Tuning a nanobody against a HEPN domain protein

A lysine ends the target chain, offering a long, positively charged side chain and an exposed stretch of backbone just beyond the last helix. It sits at one edge of a site on a HEPN domain-containing protein, where leucine-rich helices meet short strands and loops. The binder is a nanobody, a single antibody domain with the binding loops CDR1, CDR2 and CDR3.

Target: MKGEAIASLVKTGELRLKQLDKERVKSAIAFAETNARVAKTFPLNEESATIIFSAVYESVRQLGMAKWWLLGYDPSNHGITLDLLKEMDIKDKVKLNYLDRFKSIRHDAHYRVVMASLSQAKEIIDFWETSGKQILEILKLAVK

Starting nanobody: EVQLVESGGGLVQAGGSLRLSCVASGIDFDYAAMAWYRQPPGNERDWVATINVTGTNYADSVKGRFTVSRDNAKNTLYLQMNSLEPEDTATYYCWDLMKFIWGQGTLVTVSS

Co-folded model of the target and the binder:
């Protein structure tokens, strides 16, 4: 995301300035790690897929929020929360292209009461185990 | 393509001062968040200071001695280090927090 796009989001009120609170960022990162770990302890099947998808998605969302807070911003809407994760220079960064897909799945589950499939839950778990853990470790270092 | 180049390291006596520079390219410096980290010999990288759009933050070990600043016209991040101690001996890195790109580092050695 370019600085001109950030400036526009601030002008429209979609981003607000937020003084960095490293302890709050550390708490969000710890929550993201714990929540994803706990979600993976449940048996994954068609019945549990939506709850597991939603929990792992929330972990990813917390990492996105943590990155915005680190930069000194607070998103006022959920549409841009994950946007800063898309540009990270991690191994297999092509998987970051799935973030918009996960956002749409979570939106449908919440607002249209459409259950996530077993395949969709497996996809976000795989994302967490590969890209998500790299993001987690980078953000841990950024607030250390 | 983001590139960060640190400079200004060297050998200095305890109690002395140094100013480190990090020249950035490929970054929109007006909206960037940047940090200084240091890696003491044989140790992990430790946070030193962060500057973002809202201000600056410092590790407790350097508060009052180190000042981070930036010159957006020159795309340069600075670390002013005063009252240096032997424990400040490390390779100092700048880090772009938008893309998480590191510089190559500059060595600071503080002698007794």
């Amino acid at each position: 995301m370019k600085g001109e796009a950030i400036a526009s989001l601030v002008k429209t009120g979609e981003l607000r300035l937020k003084q960095l609170d490293k302890e709050r960022v550390k708490s969000a990162i710890a929550f993201a790690e714990t929540n994803a770990r706990v979600a993976k302890t449940f048996p994954l099947n068609e019945e549990s897929a939506t709850i597991i998808f939603s929990a792992v998605y929330e972990s990813v969302r917390q990492l996105g929020m943590a990155k915005w807070w680190l930069l000194g911003y607070d998103p006022s809407n959920h549409g841009i929360t994950l946007d800063l994760l898309k540009e990270m220079d991690i191994k297999d960064k092509v998987k970051l292209n799935y973030l918009d897909r996960f956002k749409s799945i979570r939106h449908d589950a919440h607002y249209r009461v459409v259950m996530a499939s077993l395949s969709q839950a497996k996809e976000i778990i795989d994302f967490w185990e590969t890209s998500g853990k790299q993001i987690l470790e980078i953000l841990k270092l950024a607030v250390k | 393509e983001v590139q960060l180049v640190e400079s200004g390291g060297g050998l200095v006596q305890a109690g002395g001062s140094l100013r480190l520079s990090c020249v950035a390219s490929g970054i929109d410096f007006d909206y960037a968040a940047m940090a200084w980290y240091r890696q003491p010999p044989g140790n992990e990288r430790d946070w030193v200071a962060t500057i973002n759009v809202t201000g600056t933050n410092y590790a407790d070990s350097v508060k009052g001695r180190f000042t981070v600043s930036r010159d957006n016209a020159k795309n340069t991040l600075y670390l002013q280090m005063n009252s240096l101690e032997p424990e400040d001996t490390a390779t100092y890195y700048c880090w772009d927090l938008m893309k998480f790109i590191w510089g190559q580092g500059t060595l600071v050695t503080v002698s007794s």

Numbering runs sequentially along each chain, without an antibody scheme. All structures and binding outcomes here come from computer prediction, not from experiment.

Initially, CDR1 lies against the target's first helix, CDR2 covers the region around target Leu17 and Gly72, and CDR3 reaches target Lys67, Met88 and the last helix. The nanobody's framework meets the terminal Lys144. Each mutant is built on and compared with the reference, the best design so far.

Q: What does Met98Arg do in CDR3?

A: Predicted binding is essentially unchanged, and the starting design remains the reference. Like methionine, arginine rests against target Leu71 and Leu84 and hydrogen bonds to Lys67 through its own backbone. Its charged tip adds a salt bridge to target Glu87 and a hydrogen bond to the Met1 backbone, without evident benefit.

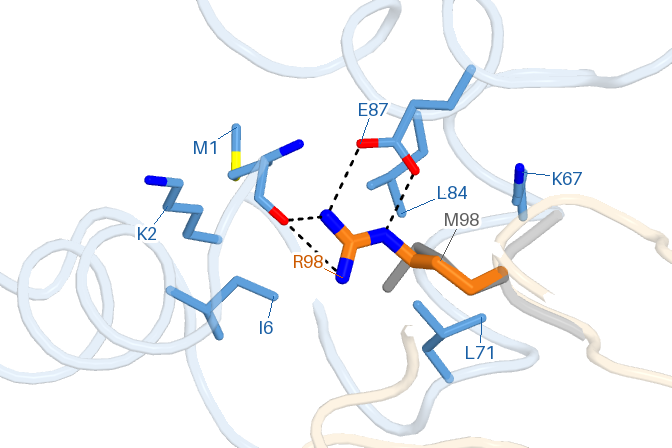
Met98Arg near target Met1, Lys67, Leu71 and Glu87, with the old side chain gray, the new one orange and target residues blue. These views use one predicted model apiece and draw its polar contacts as dashes; the text counts only contacts that most of the models share.

Q: How does Thr54Val/Leu97Phe, spanning CDR2 and CDR3, fare?

A: It brings a large predicted loss, with no reliable placement of the nanobody. Thr54 nestles against target Leu17, Lys18, Gln19 and Gly72, while Leu97 only grazes the surface around Leu70. Losing the hydroxyl or adding a bulky ring could be responsible, and this mutant cannot separate the two.

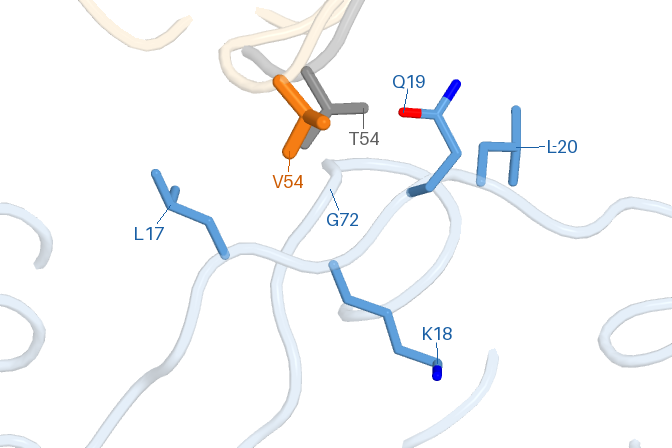
Thr54Val beside target Leu17, Lys18, Gln19 and Gly72.

Q: What follows from Asn52His in CDR2?

A: This is predicted to weaken binding sharply, and no convincing complex emerges. Asn52 hydrogen bonds to the backbone of target Leu70 and leans on Leu71. A larger, rigid ring probably cannot reproduce the small amide's geometry.

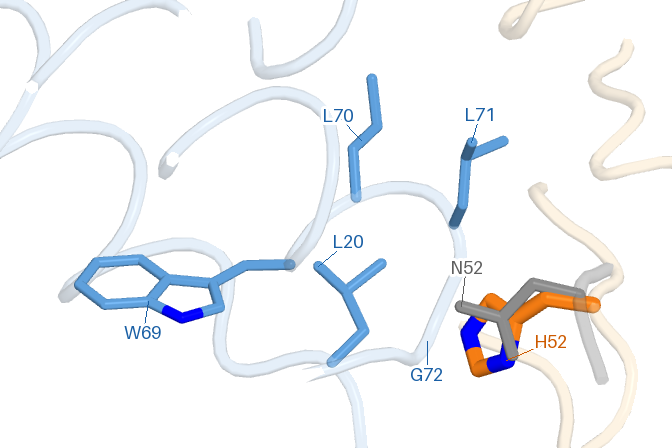
Asn52His overlaid on the earlier design's pose, near target Leu70 and Leu71.

Q: What about Tyr31Phe/Met98Arg, in CDR1 and CDR3?

A: The pair is predicted to strengthen binding and becomes the reference. Tyr31 touches target Gly3 and Ala7, and the more hydrophobic phenylalanine also reaches Ile6. Arg98 again engages target Glu87 and the Met1 backbone. Since arginine alone makes little difference, Phe31 appears to contribute here, though it may need that partner.

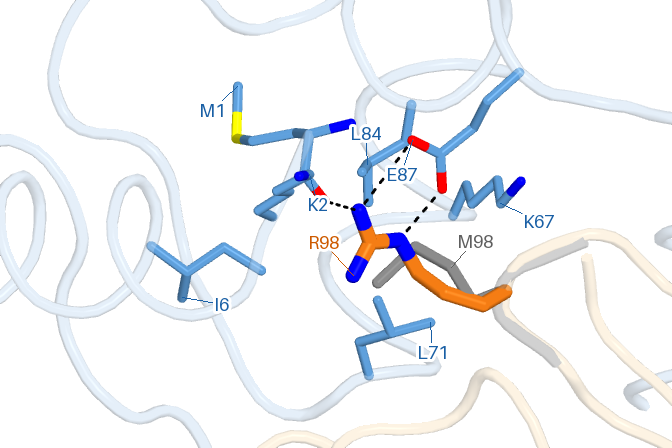
The Met98Arg part of the pair, near target Met1, Lys67, Leu84 and Glu87.

Q: How does the design respond to Asn57His in CDR2?

A: The predicted loss is large. Asn57 just brushes target Leu20, whereas histidine presses against both Gln19 and Leu20, and the binder's Phe31 loses touch with target Ile6. The ring may nudge the nanobody out of position, but the contacts hardly explain so steep a drop.

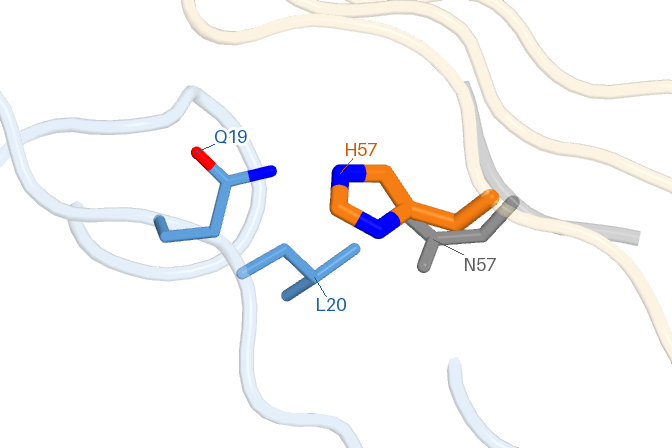
Asn57His beside target Gln19 and Leu20.

Q: What happens with Ala32Ser in CDR1?

A: The result is a predicted gain, and Ser32 joins the reference. Neither alanine nor serine makes a lasting contact with the target, so the interface offers no explanation. The hydroxyl might help shape the loop from within.

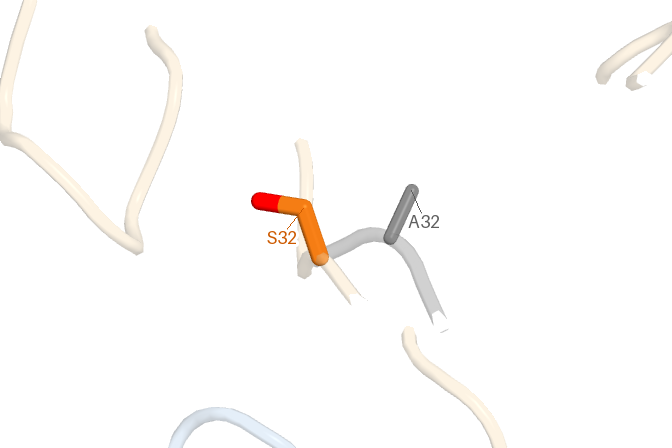
Ala32Ser, with no target residue near enough to be drawn.

Q: Where does Phe31Arg/Leu97Thr, in CDR1 and CDR3, lead?

A: To a large predicted loss, with no dependable bound arrangement. Phe31 covers a nonpolar patch of target Gly3, Ile6 and Ala7, and Leu97 sits loosely by Lys67, Leu71 and Ala142. Both substitutions put polar groups near mostly greasy surfaces, so either could be at fault.

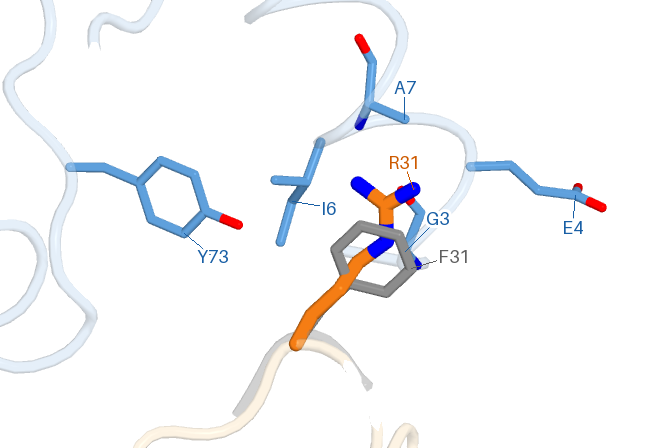
Phe31Arg overlaid on the earlier design's pose, near target Gly3, Ile6 and Ala7.

Q: What is the effect of Trp95Phe in CDR3?

A: It is predicted to weaken binding. Tryptophan spans Ile138, Leu141 and Ala142 on the target's last helix, while phenylalanine keeps only Ala142. The binder's Leu97 settles onto Ala142, but its Tyr37 no longer lies against Leu141. This hydrophobic face seems to need the broader ring.

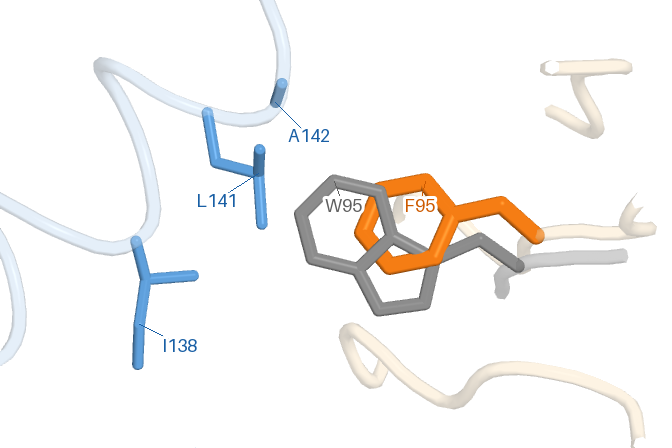
Trp95Phe against target Ile138, Leu141 and Ala142.

Q: What comes of Asp28Val/Asn52Glu, in CDR1 and CDR2?

A: Predicted binding falls steeply, and the nanobody's position becomes uncertain. Asp28 and Asn52 hydrogen bond to the target backbone at Gly3 and Leu70, respectively. Valine's side chain cannot form such a bond, and glutamate is longer than asparagine and normally cannot donate one. The histidine result casts suspicion on position 52, although neither substitution is isolated here.

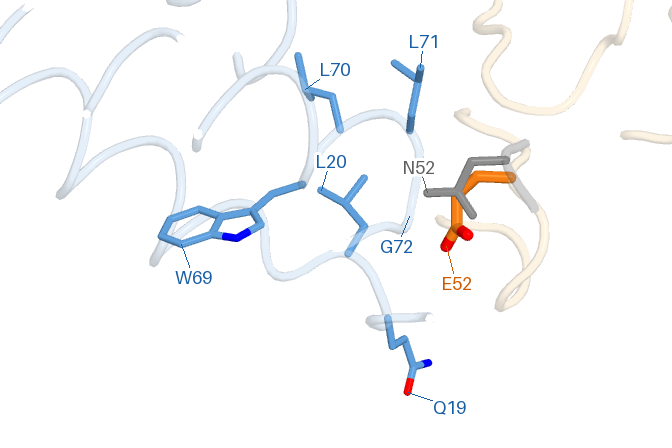
Asn52Glu overlaid on the earlier design's pose, near target Leu70, Leu71 and Gly72.

Q: How does Thr54Glu play out in CDR2?

A: It gives a predicted loss. Glutamate keeps threonine's contacts with target Leu17, Lys18 and Gln19, but gives up Gly72 and forms no salt bridge with Lys18. A compact, uncharged polar residue probably suits this spot better.

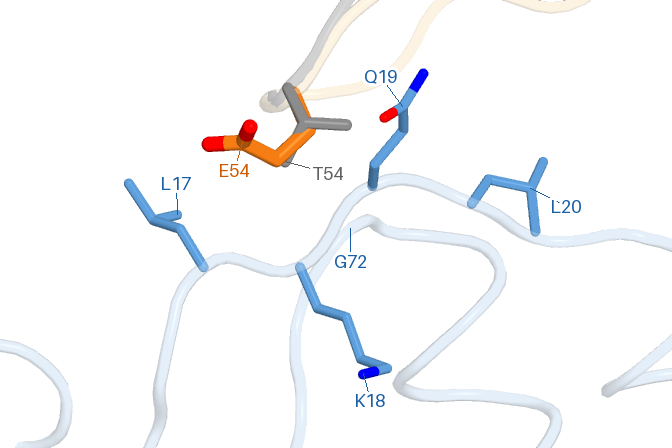
Thr54Glu beside target Leu17, Lys18, Gln19 and Gly72.

Q: What does Thr50Arg do in CDR2?

A: It is predicted to strengthen binding, and Arg50 is carried into the reference. Threonine by now only skims target Leu20. Arginine lies along that leucine and hydrogen bonds to the backbone of Ala142 and Lys144, despite approaching the like charge of Lys22. A long hydrogen bond donor is well suited to the free carbonyls at a helix end.

The surroundings adjust too. Binder Trp47 shifts from target Lys22 to Lys144, and binder Val53 and Lys99 gain backbone hydrogen bonds with target Leu71 and Asp89, respectively. These gains apparently outweigh losing binder Tyr37's bond to Ala142 and binder Glu44's salt bridge to Lys144.

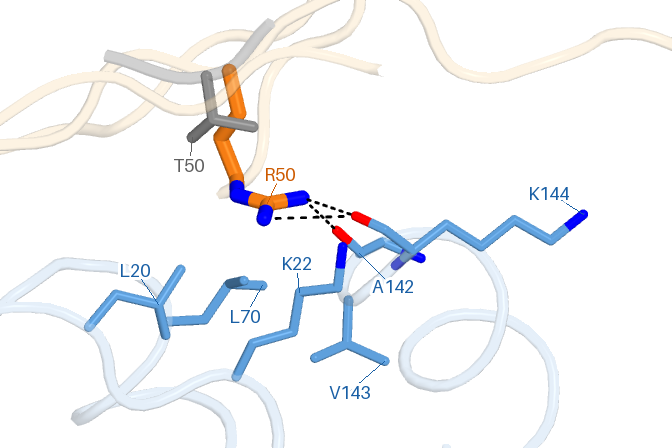
Thr50Arg among target Leu20, Lys22, Ala142 and Lys144.

Q: How does Asp28Tyr fare in CDR1?

A: Predicted binding holds level, and the reference stays. Tyrosine drops aspartate's hydrogen bond to target Gly3 and finds no steady replacement, while the binder's Phe31 comes away from the first helix. This edge of the interface seems to contribute little at this stage.

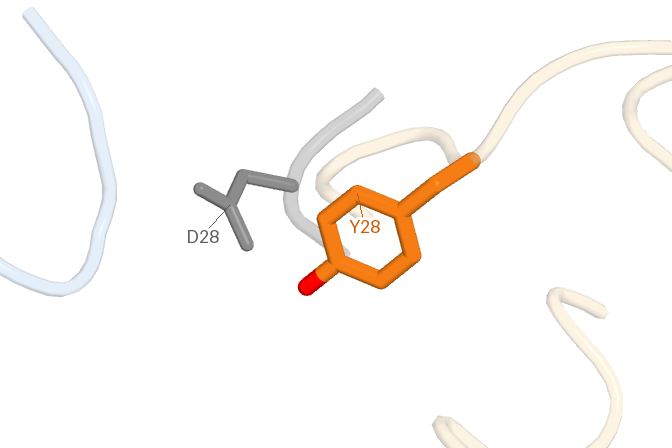
Asp28Tyr, with the old binder overlaid on the new pose and no target residue near enough to be drawn.

Q: What happens with Phe31Tyr, which restores the original CDR1 residue?

A: There is no appreciable predicted change, so Phe31 stays. Both rings cover target Gly3, Ile6 and Ala7. Whatever phenylalanine offered earlier, the hydroxyl makes little difference in this background.

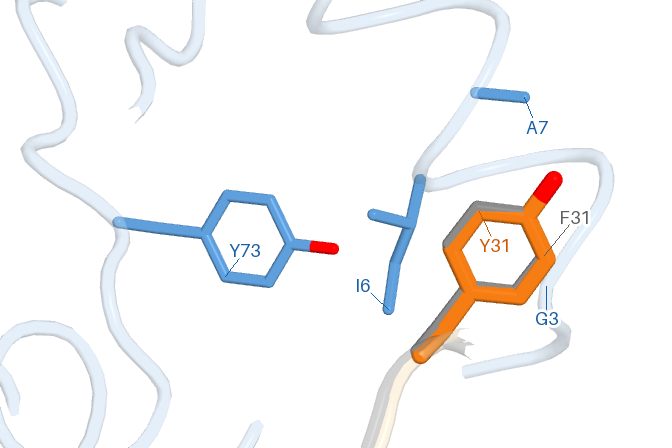
Phe31Tyr against target Gly3, Ile6 and Ala7.

Q: And Phe31Val at the same position?

A: The predicted outcome is again about even, and the reference is kept. Valine retains target Gly3 and Ile6 but lets go of Ala7. A small hydrophobic side chain appears sufficient for this patch.

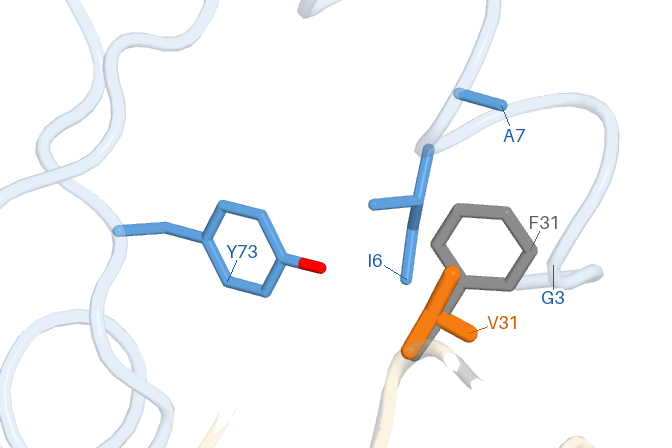
Phe31Val near target Gly3, Ile6 and Ala7.

Q: What follows from Arg50Met in CDR2?

A: Binding is predicted to weaken greatly. Methionine still touches target Leu20 but cannot make arginine's hydrogen bonds to Ala142 and Lys144. The contacts that binder Trp47, Val53 and Lys99 gained alongside arginine vanish too. New framework bonds to the target's tail, including a salt bridge from binder Asp46 to Lys144, do not compensate. Arginine's polar tip, more than its length alone, seems to be what counts.

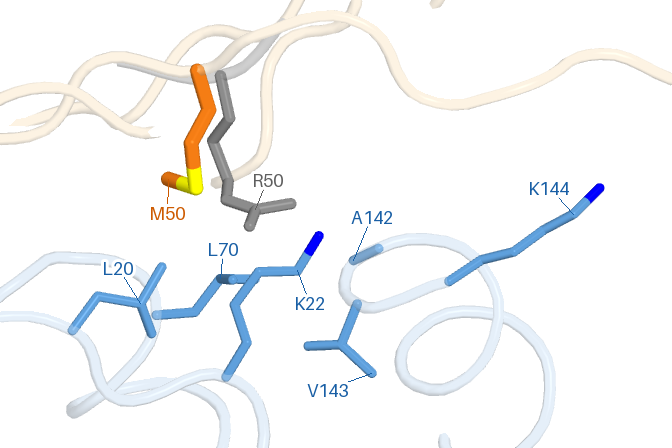
Arg50Met among target Leu20, Lys22, Ala142 and Lys144.

Q: What is the effect of Phe100Leu in CDR3?

A: A predicted loss results. Phenylalanine fills the space between target Lys67, Met88, Ile138 and Leu139, whereas leucine reaches only Met88 and Ile138. The neighboring binder Lys99 also loses its backbone bond to target Asp89. The smaller side chain probably leaves this pocket underfilled.

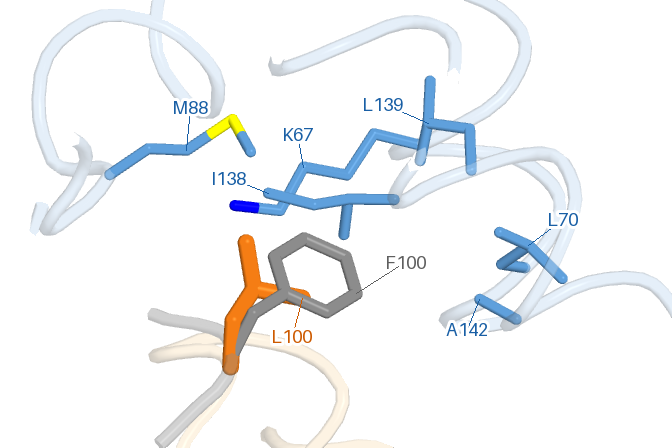
Phe100Leu among target Lys67, Met88, Ile138 and Leu139.

The best design overall carries Tyr31Phe/Ala32Ser/Thr50Arg/Met98Arg. It is predicted to bind far more strongly than the starting nanobody, with a confidently modelled interface.

Final nanobody: EVQLVESGGGLVQAGGSLRLSCVASGIDFDFSAMAWYRQPPGNERDWVARINVTGTNYADSVKGRFTVSRDNAKNTLYLQMNSLEPEDTATYYCWDLRKFIWGQGTLVTVSS

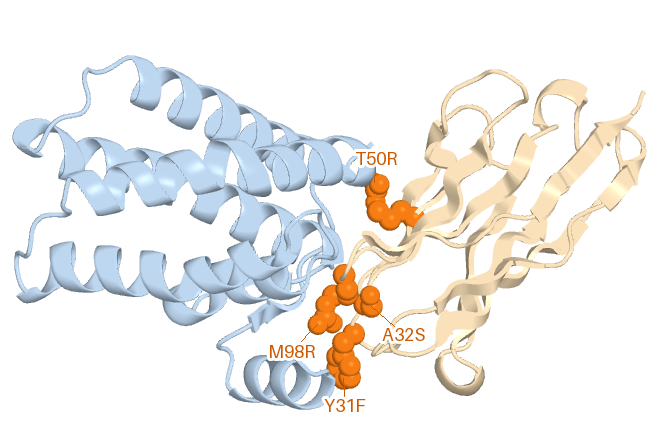
The final complex, with the target pale blue, the binder pale orange and the side chains that differ from the start as orange spheres.

So what does this target want? The predictions favor large aromatics in CDR3, with Trp95 across the target's last helix and Phe100 in the pocket beside target Met88. In CDR2, they favor Arg50 reaching the backbone of target Ala142 and Lys144, a small amide at 52 for the Leu70 backbone, and compact residues at 54 and 57, namely threonine and asparagine.

CDR1 looks more forgiving, accepting phenylalanine, tyrosine or valine at 31 and aspartate or tyrosine at 28. Ser32 is favored for reasons the contacts do not reveal. Arg98 pairs with target Glu87 but shows no predicted gain by itself.

The predictions argue against shrinking the aromatics at 95 and 100, removing the polar tip at 50, or placing histidine at 52 or 57 or glutamate at 54. Leu97 is safest left alone, though its replacements appear only in paired substitutions.